# Nanobody interface with a Mytilus galloprovincialis peptidase A2 domain-containing protein

Target, Peptidase A2 domain-containing protein: MVGKSNETHVYVNGKKCKSLIDSGSMVSTISEPTLRYLHPVPTVKTLDEFILSVRVAEGSQLPYHGYVEVNIKVPFHTESMMVPLLVVPETDYNRSVPVIIGTNVLRPIKSTLTCDSQVNIPREWETAFSAMDASITSLVKVNK

Starting nanobody, numbered sequentially: EVQLVESGGGLVQAGGSLRLSCVASGIKLFFFPIAWYRQPPGNERDWVATIFLSTIKYADSVKGRFTVSRDNAKNTLYLQMNSLEPEDTATYYCWDEQFRIWGQGTLVTVSS

The predicted pose of the binder on its target:
Amino acid sequence: MVGKSNETHVYVNGKKCKSLIDSGSMVSTISEPTLRYLHPVPTVKTLDEFILSVRVAEGSQLPYHGYVEVNIKVPFHTESMMVPLLVVPETDYNRSVPVIIGTNVLRPIKSTLTCDSQVNIPREWETAFSAMDASITSLVKVNK
Amino acid sequence: EVQLVESGGGLVQAGGSLRLSCVASGIKLFFFPIAWYRQPPGNERDWVATIFLSTIKYADSVKGRFTVSRDNAKNTLYLQMNSLEPEDTATYYCWDEQFRIWGQGTLVTVSS
């Protein structure tokens, strides 16, 4: 089933979180209620100086309450990195899948993994990386 | 509308230093991986460095001489270039792959 094939787990500030790998999203998110379970609990920061347009599957704007800077670690690699996550309101979906990993985090993760030839990348991550690269290739039509 | 505007280029003697700036509007730079590229005269664009939040990576040819930094309050990316060599002569660009936006570029000329 579509949603389950793209669902995985990551560690966010040390907390194991169910996540969606979404190669169609330019940004990454965390549900607001999930923040209190992180160690440390991150400070929510404002984005109000700029209008950030984030497209969801239906084309509507993604509501958000700011962002957090968190440490993210994938279970199959020891290196972690600090990433920005948009803080979004709770929905029926993100109650069970609190984290969405978009291309702004997927690209740095992929870059880190390709620098370490000894990493065994799980299929769902390889699929997401391939989908992300194919989308970019189809958008870059620079011949006149 | 997303824009990237580079500045700070100029003529400098070998061994000298320059600091380039890239001012962004329409997006928060720290939210996306942003890169510096350079295009030497008559050549293709070469990757120089990429920054994402606190993670920075450099091309081997510039490691130890170039430093990337970011001022989030000014939404500005910097490239500090030290120990410049004539081979560093190029037009320098900011790049955001997510929005496929290049800046206009800023020319750096290093004289021997």

All structures and binding outcomes described here were computed, and none was measured.

## Loop contacts around target M26 and R107

Variant 1 made two CDR3 changes, E97L and F99N, to the starting nanobody, which served as the template (the best design so far). E97 had formed a salt bridge with target R107, and F99 had rested against target M26. The variant was expected to be a weaker binder. L97 only grazed target R107 and S111, and N99 hardly reached M26. A new salt bridge between binder K57 and target E79 apparently did not compensate.

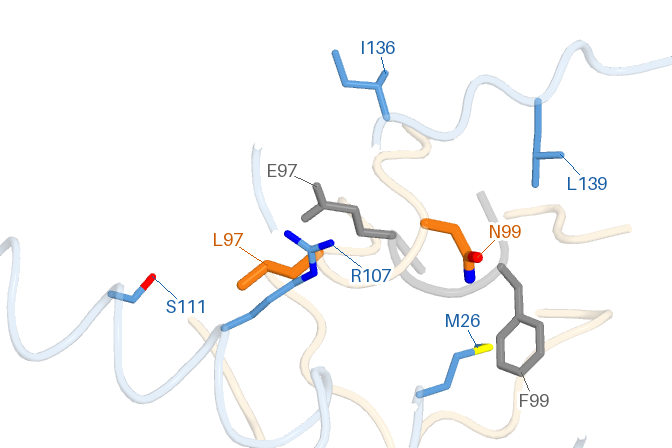
E97L and F99N near target M26, R107 and S111, with old side chains in gray, new ones in orange and target residues in blue. The close-ups each come from a single predicted structure, whose polar contacts are dashed; the text counts only contacts that most of the models share.

Variant 2 combined G26T and F32V in CDR1 with F52L and S54G in CDR2. On the target, F32 had covered M26, V27 and N104, and F52 had covered V83, P84 and P108. S54 had brushed M82, and G26 had no lasting contact. These changes were expected to reduce affinity greatly. No reliable complex emerged, possibly because two large hydrophobic contacts shrank at once.

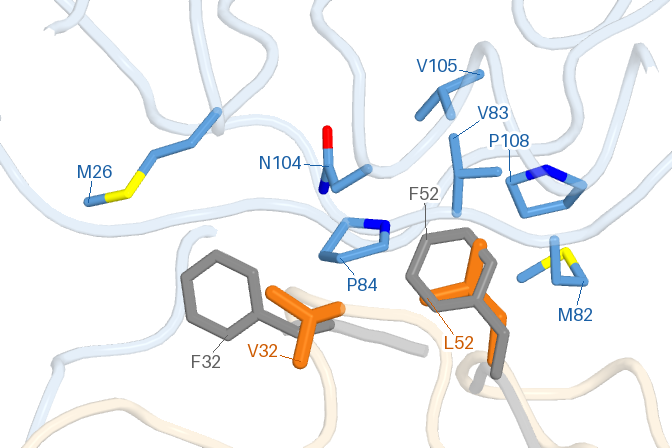
F52L and F32V with target M26, V83, P84, N104 and P108.

Variant 3 carried F32N alone, replacing the ring that lay on target M26, V27 and N104. A weaker binder was expected. N32 kept only a marginal contact with N104, suggesting that a short amide could not cover this largely nonpolar patch. Binder Q98 gained contacts with N104 and the M26 backbone, but binder E97 lost its salt bridge.

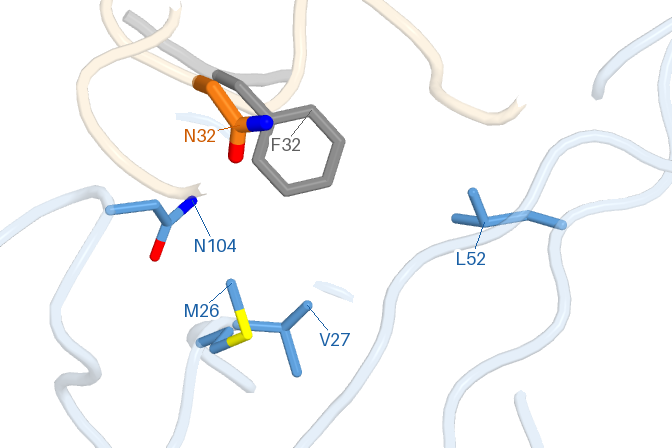
F32N with target M26, V27 and N104.

## CDR1, CDR2 and the surface around target P84

Variant 4 paired F30M in CDR1 with F52N. F30 had leaned on target L47 and Y67, and F52 on target V83, P84 and P108. The pair was expected to reduce affinity sharply. The binding mode could not be modelled with confidence. Polar asparagine plausibly suited the valine and prolines poorly, although the two changes were not separated.

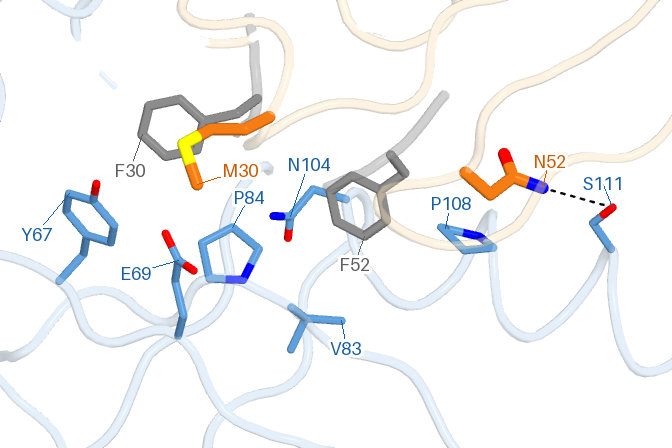
F52N and F30M with target Y67, V83, P84 and P108.

Variant 5 introduced F31G, P33T, F52V and Q98G. In CDR1, F31 had contacted target V27, L47, Y67, P84 and L86, with a backbone hydrogen bond to N104, while P33 shared target P108 with F52. In CDR3, Q98 had hydrogen-bonded to target T103. The variant was expected to be a far weaker binder. Its placement was uncertain, perhaps because so much side-chain surface had been removed.

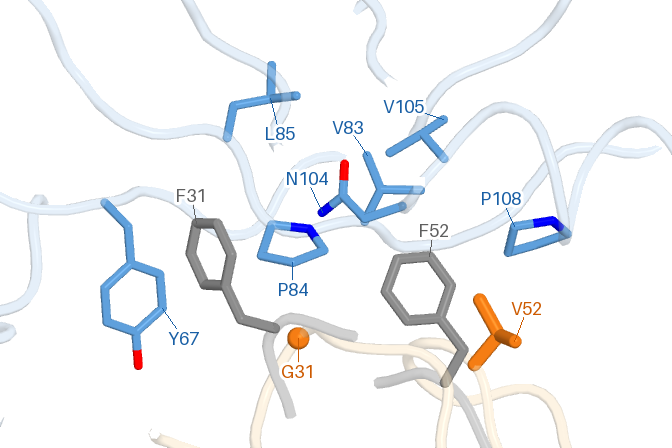
F31G and F52V, laid onto the template's pose, with target Y67, V83, P84 and P108.

Variant 6 isolated F52V, at the CDR2 site facing target V83, P84 and P108. This single change was expected to reduce affinity greatly. No dependable pose remained. Hydrophobicity alone thus seemed insufficient, with valine probably too short to span the patch.

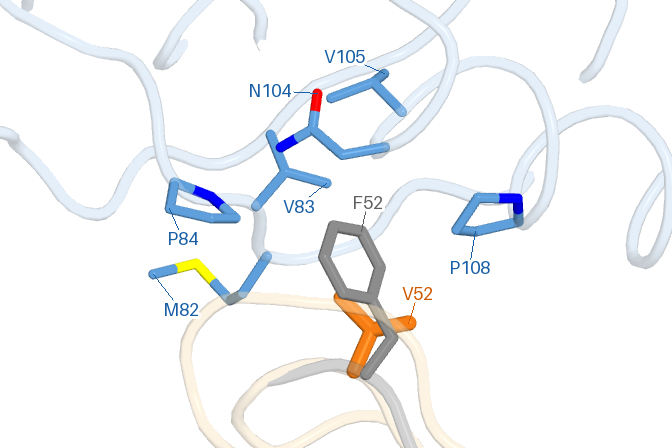
F52V with target V83, P84 and P108.

Variant 7 comprised I27M and K28F in CDR1, T55V in CDR2 and E97W. K28 had lain along target L47 and F50, E97 had paired with target R107, and I27 and T55 had no steady partners. A much weaker binder was expected. The complex was not confidently predicted. The added bulk or the removal of the acid might have contributed, but no single change could be blamed.

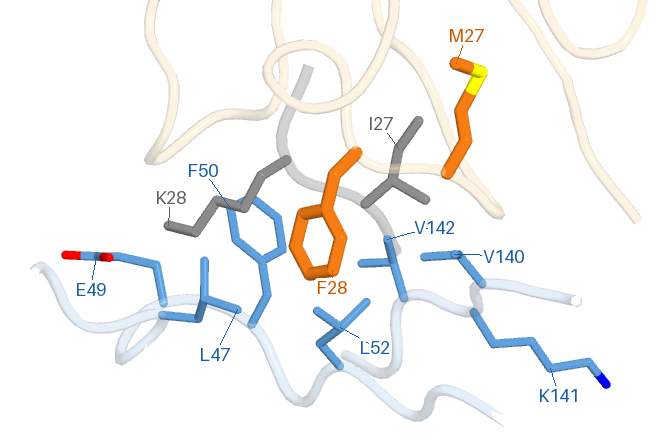
K28F and I27M with target L47, E49, F50 and L52.

Variant 8 contained I27T, F52L, T55V and Q98I. Of the original residues, F52 had touched target V83, P84 and P108, Q98 had bonded to target T103, and the other two made no regular contact. The set was expected to reduce affinity substantially. L52 retained V83 and P84 but lost P108. V55 met target M82, T27 skimmed V142, and I98 packed against M26, T103 and N104 without a hydrogen bond. Binder F31 and F32 lost their respective hydrogen bond and packing with N104, and E97 traded its salt bridge for a backbone hydrogen bond to R107. These losses seemingly outweighed the gains, including a salt bridge from binder K57 to target E79.

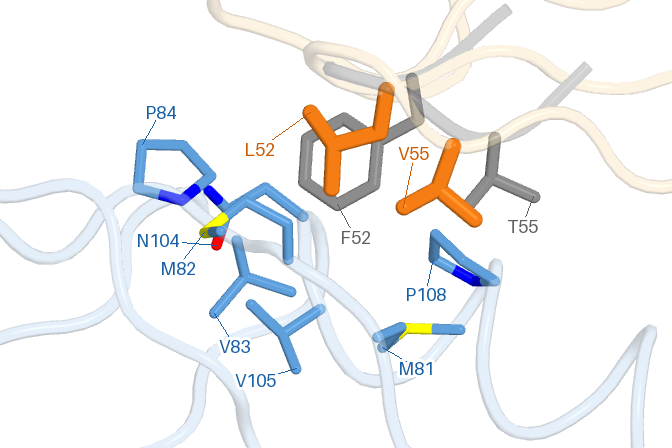
F52L and T55V with target M82, V83, P84 and P108.

Variant 9 brought together F31Y, P33I, F52V and E97V. The replaced residues had covered the target's hydrophobic surface from L47 through P84 to P108 and supplied the salt bridge to R107. It was expected to be a far weaker binder. No trustworthy pose was obtained. Because F52V had done the same alone, little could be inferred about the other changes.

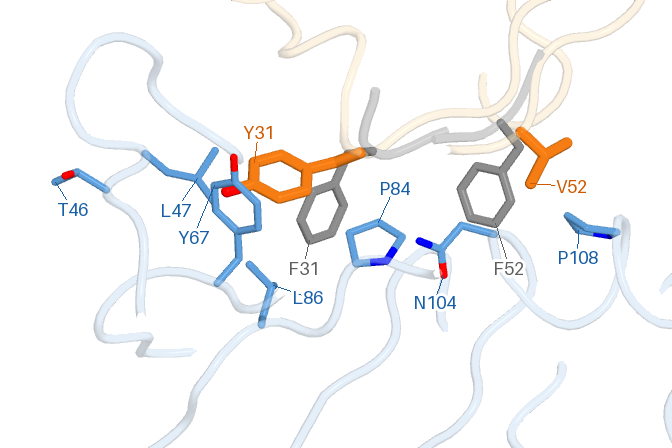
F31Y and F52V, laid onto the template's pose, with target L47, Y67, P84, L86 and P108.

## CDR3 and its neighboring loops

Variant 10 carried F31W, K57Q, E97M and Q98L. F31 had sat among target V27, L47, Y67, P84 and L86, and K57 in CDR2 had grazed target S111 and T112. E97 and Q98 had made polar contacts with target R107 and T103. The changes were expected to reduce affinity. W31 gained target L85 and a hydrogen bond to the M26 backbone but left L47 and Y67, while binder F32 lost N104 and Q57 had no steady contact. M97 packed on target R107 and P108, and L98 on M26, T103 and N104. Nonpolar packing may have been a poor substitute for the two polar interactions.

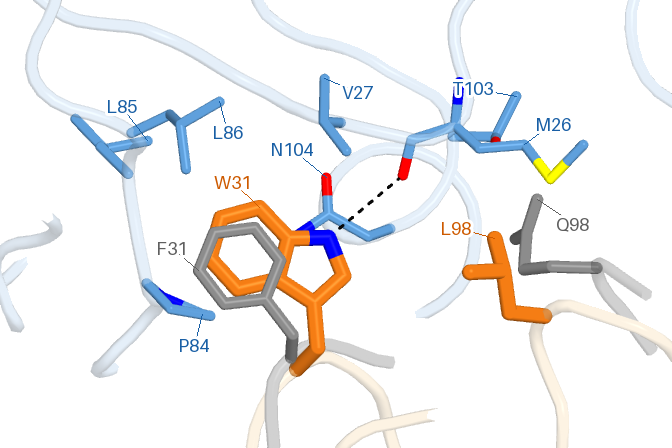
F31W and Q98L with target M26, V27, P84, L86, T103 and N104.

Variant 11 made the CDR3 change R100F, where arginine had no persistent target contact. It was expected to be a weaker binder. Phenylalanine found no steady partner either, so the contacts did not explain the result.

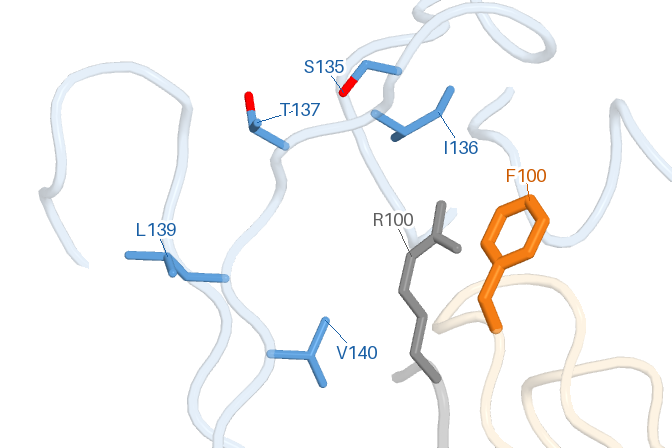
R100F with target S135, I136 and L139.

Variant 12 combined F52M, L53Y, Q98V and R100V. Beside the F52 patch, L53 in CDR2 had packed against target E69, M82 and V83. Q98 had bonded to target T103, and R100 had no regular partner. Together, the changes were expected to reduce affinity markedly. The pose became uncertain, conceivably because both adjacent CDR2 contacts were reshaped.

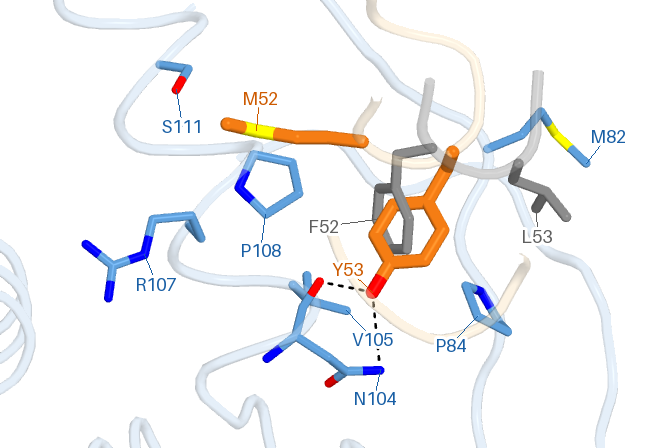
L53Y and F52M with target M82, P84 and P108.

Variant 13 introduced F52Y, S54L, E97W and R100F. F52 had occupied the target patch at V83, P84 and P108, S54 had skimmed M82, E97 had paired with R107, and R100 had no stable contact. A far weaker binder was expected. No confident complex resulted, and the accompanying changes left it unclear whether tyrosine itself was tolerated at position 52.

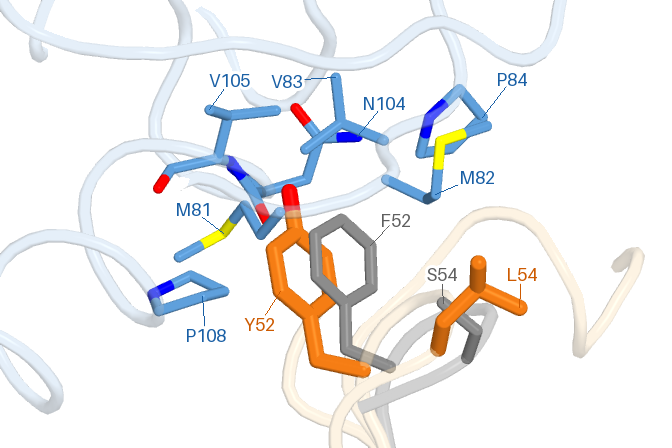
F52Y and S54L, laid onto the template's pose, with target M82, V83, P84 and P108.

## CDR1 along target F50, Y67 and L86

Variant 14 carried F30L, replacing the CDR1 ring that touched target L47 and Y67. The change was expected to enhance affinity, and the variant became the template. L30 kept Y67 but gave up L47. The smaller hydrophobic side chain may have let the loop settle better, although the contacts alone did not explain the gain.

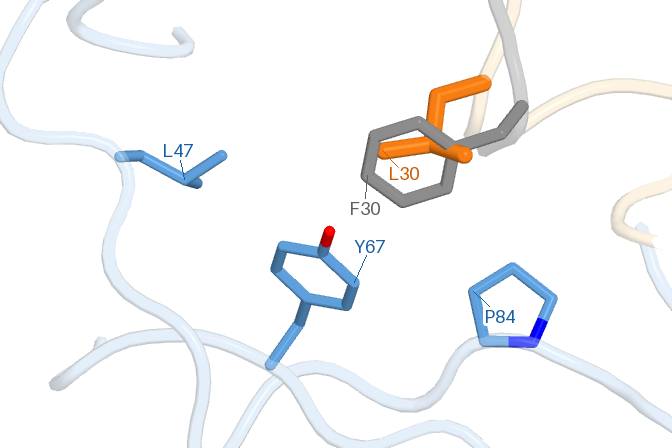
F30L with target L47, Y67 and P84.

Variant 15 added K28I and P33V. In the new template, K28 had rested on target F50, and P33 on target N104 and P108. The variant was expected to be a stronger binder, and both changes were carried forward. I28 remained on F50, and V33 on P108 only. Isoleucine plausibly suited the aromatic surface better than charged lysine, but neither change was tested alone.

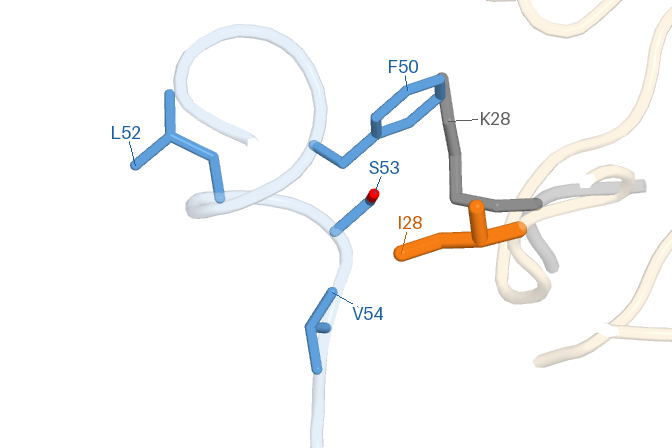
K28I with target F50 and L52.

Variant 16 added I27V, F31L, Q98E and F99H. I27 had no lasting contact, whereas F31 had touched target L47, Y67, P84 and L86. Q98 and F99 had both met target M26, with Q98 also bonding to T103. The changes were expected to enhance affinity, and all four were retained. E98 preserved those contacts and gained a salt bridge with target R107. L31 kept P84, L86 and the backbone hydrogen bond to target N104, H99 stayed on M26, and V27 remained without a partner. The new charge pair was a plausible contributor, though it was not isolated.

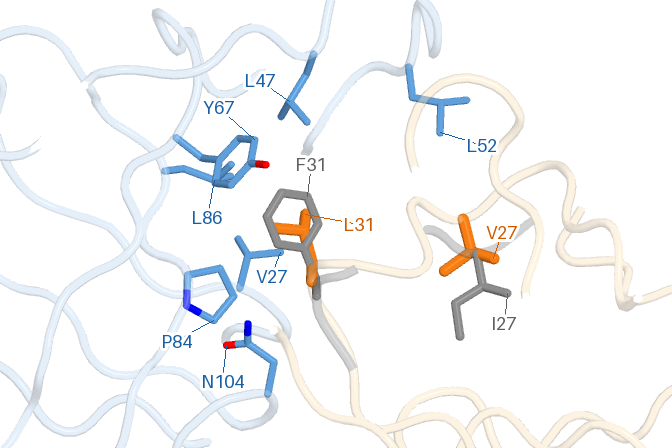
F31L and I27V with target L47, Y67, P84, L86 and N104.

## The complete interface

Variant 16 was the best design overall, carrying I27V, K28I, F30L, F31L, P33V, Q98E and F99H. Its interface was confidently modelled, and it was expected to be a far stronger binder than the starting nanobody.

Final nanobody: EVQLVESGGGLVQAGGSLRLSCVASGVILLLFVIAWYRQPPGNERDWVATIFLSTIKYADSVKGRFTVSRDNAKNTLYLQMNSLEPEDTATYYCWDEEHRIWGQGTLVTVSS

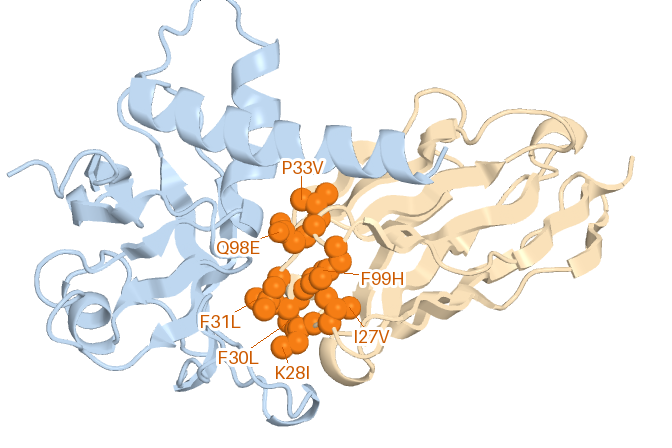
The final complex, with the target in pale blue, the binder in pale orange and side chains that differ from the start as orange spheres.

The predictions favored a mostly hydrophobic interface with two phenylalanines preserved: binder F52 on target V83, P84, V105 and P108, and binder F32 on target M26, V27 and N104. Binder L53 extended this surface over target M82 and V83. Elsewhere in CDR1, the favored design used aliphatic side chains, with I28 on target L47 and F50, L30 on Y67, L31 on P84 and L86, and V33 on P108. In CDR3, it placed H99 on target M26 and the acidic E98 where it could engage both T103 and R107.

The predictions disfavored valine at binder position 52, asparagine at 32 and phenylalanine at 100, even though the retained R100 lay near the like charge of target R107. Every variant that replaced F52, or put a nonpolar residue at 97 or 98, was also expected to be a weaker binder, although those CDR3 changes were never tested alone.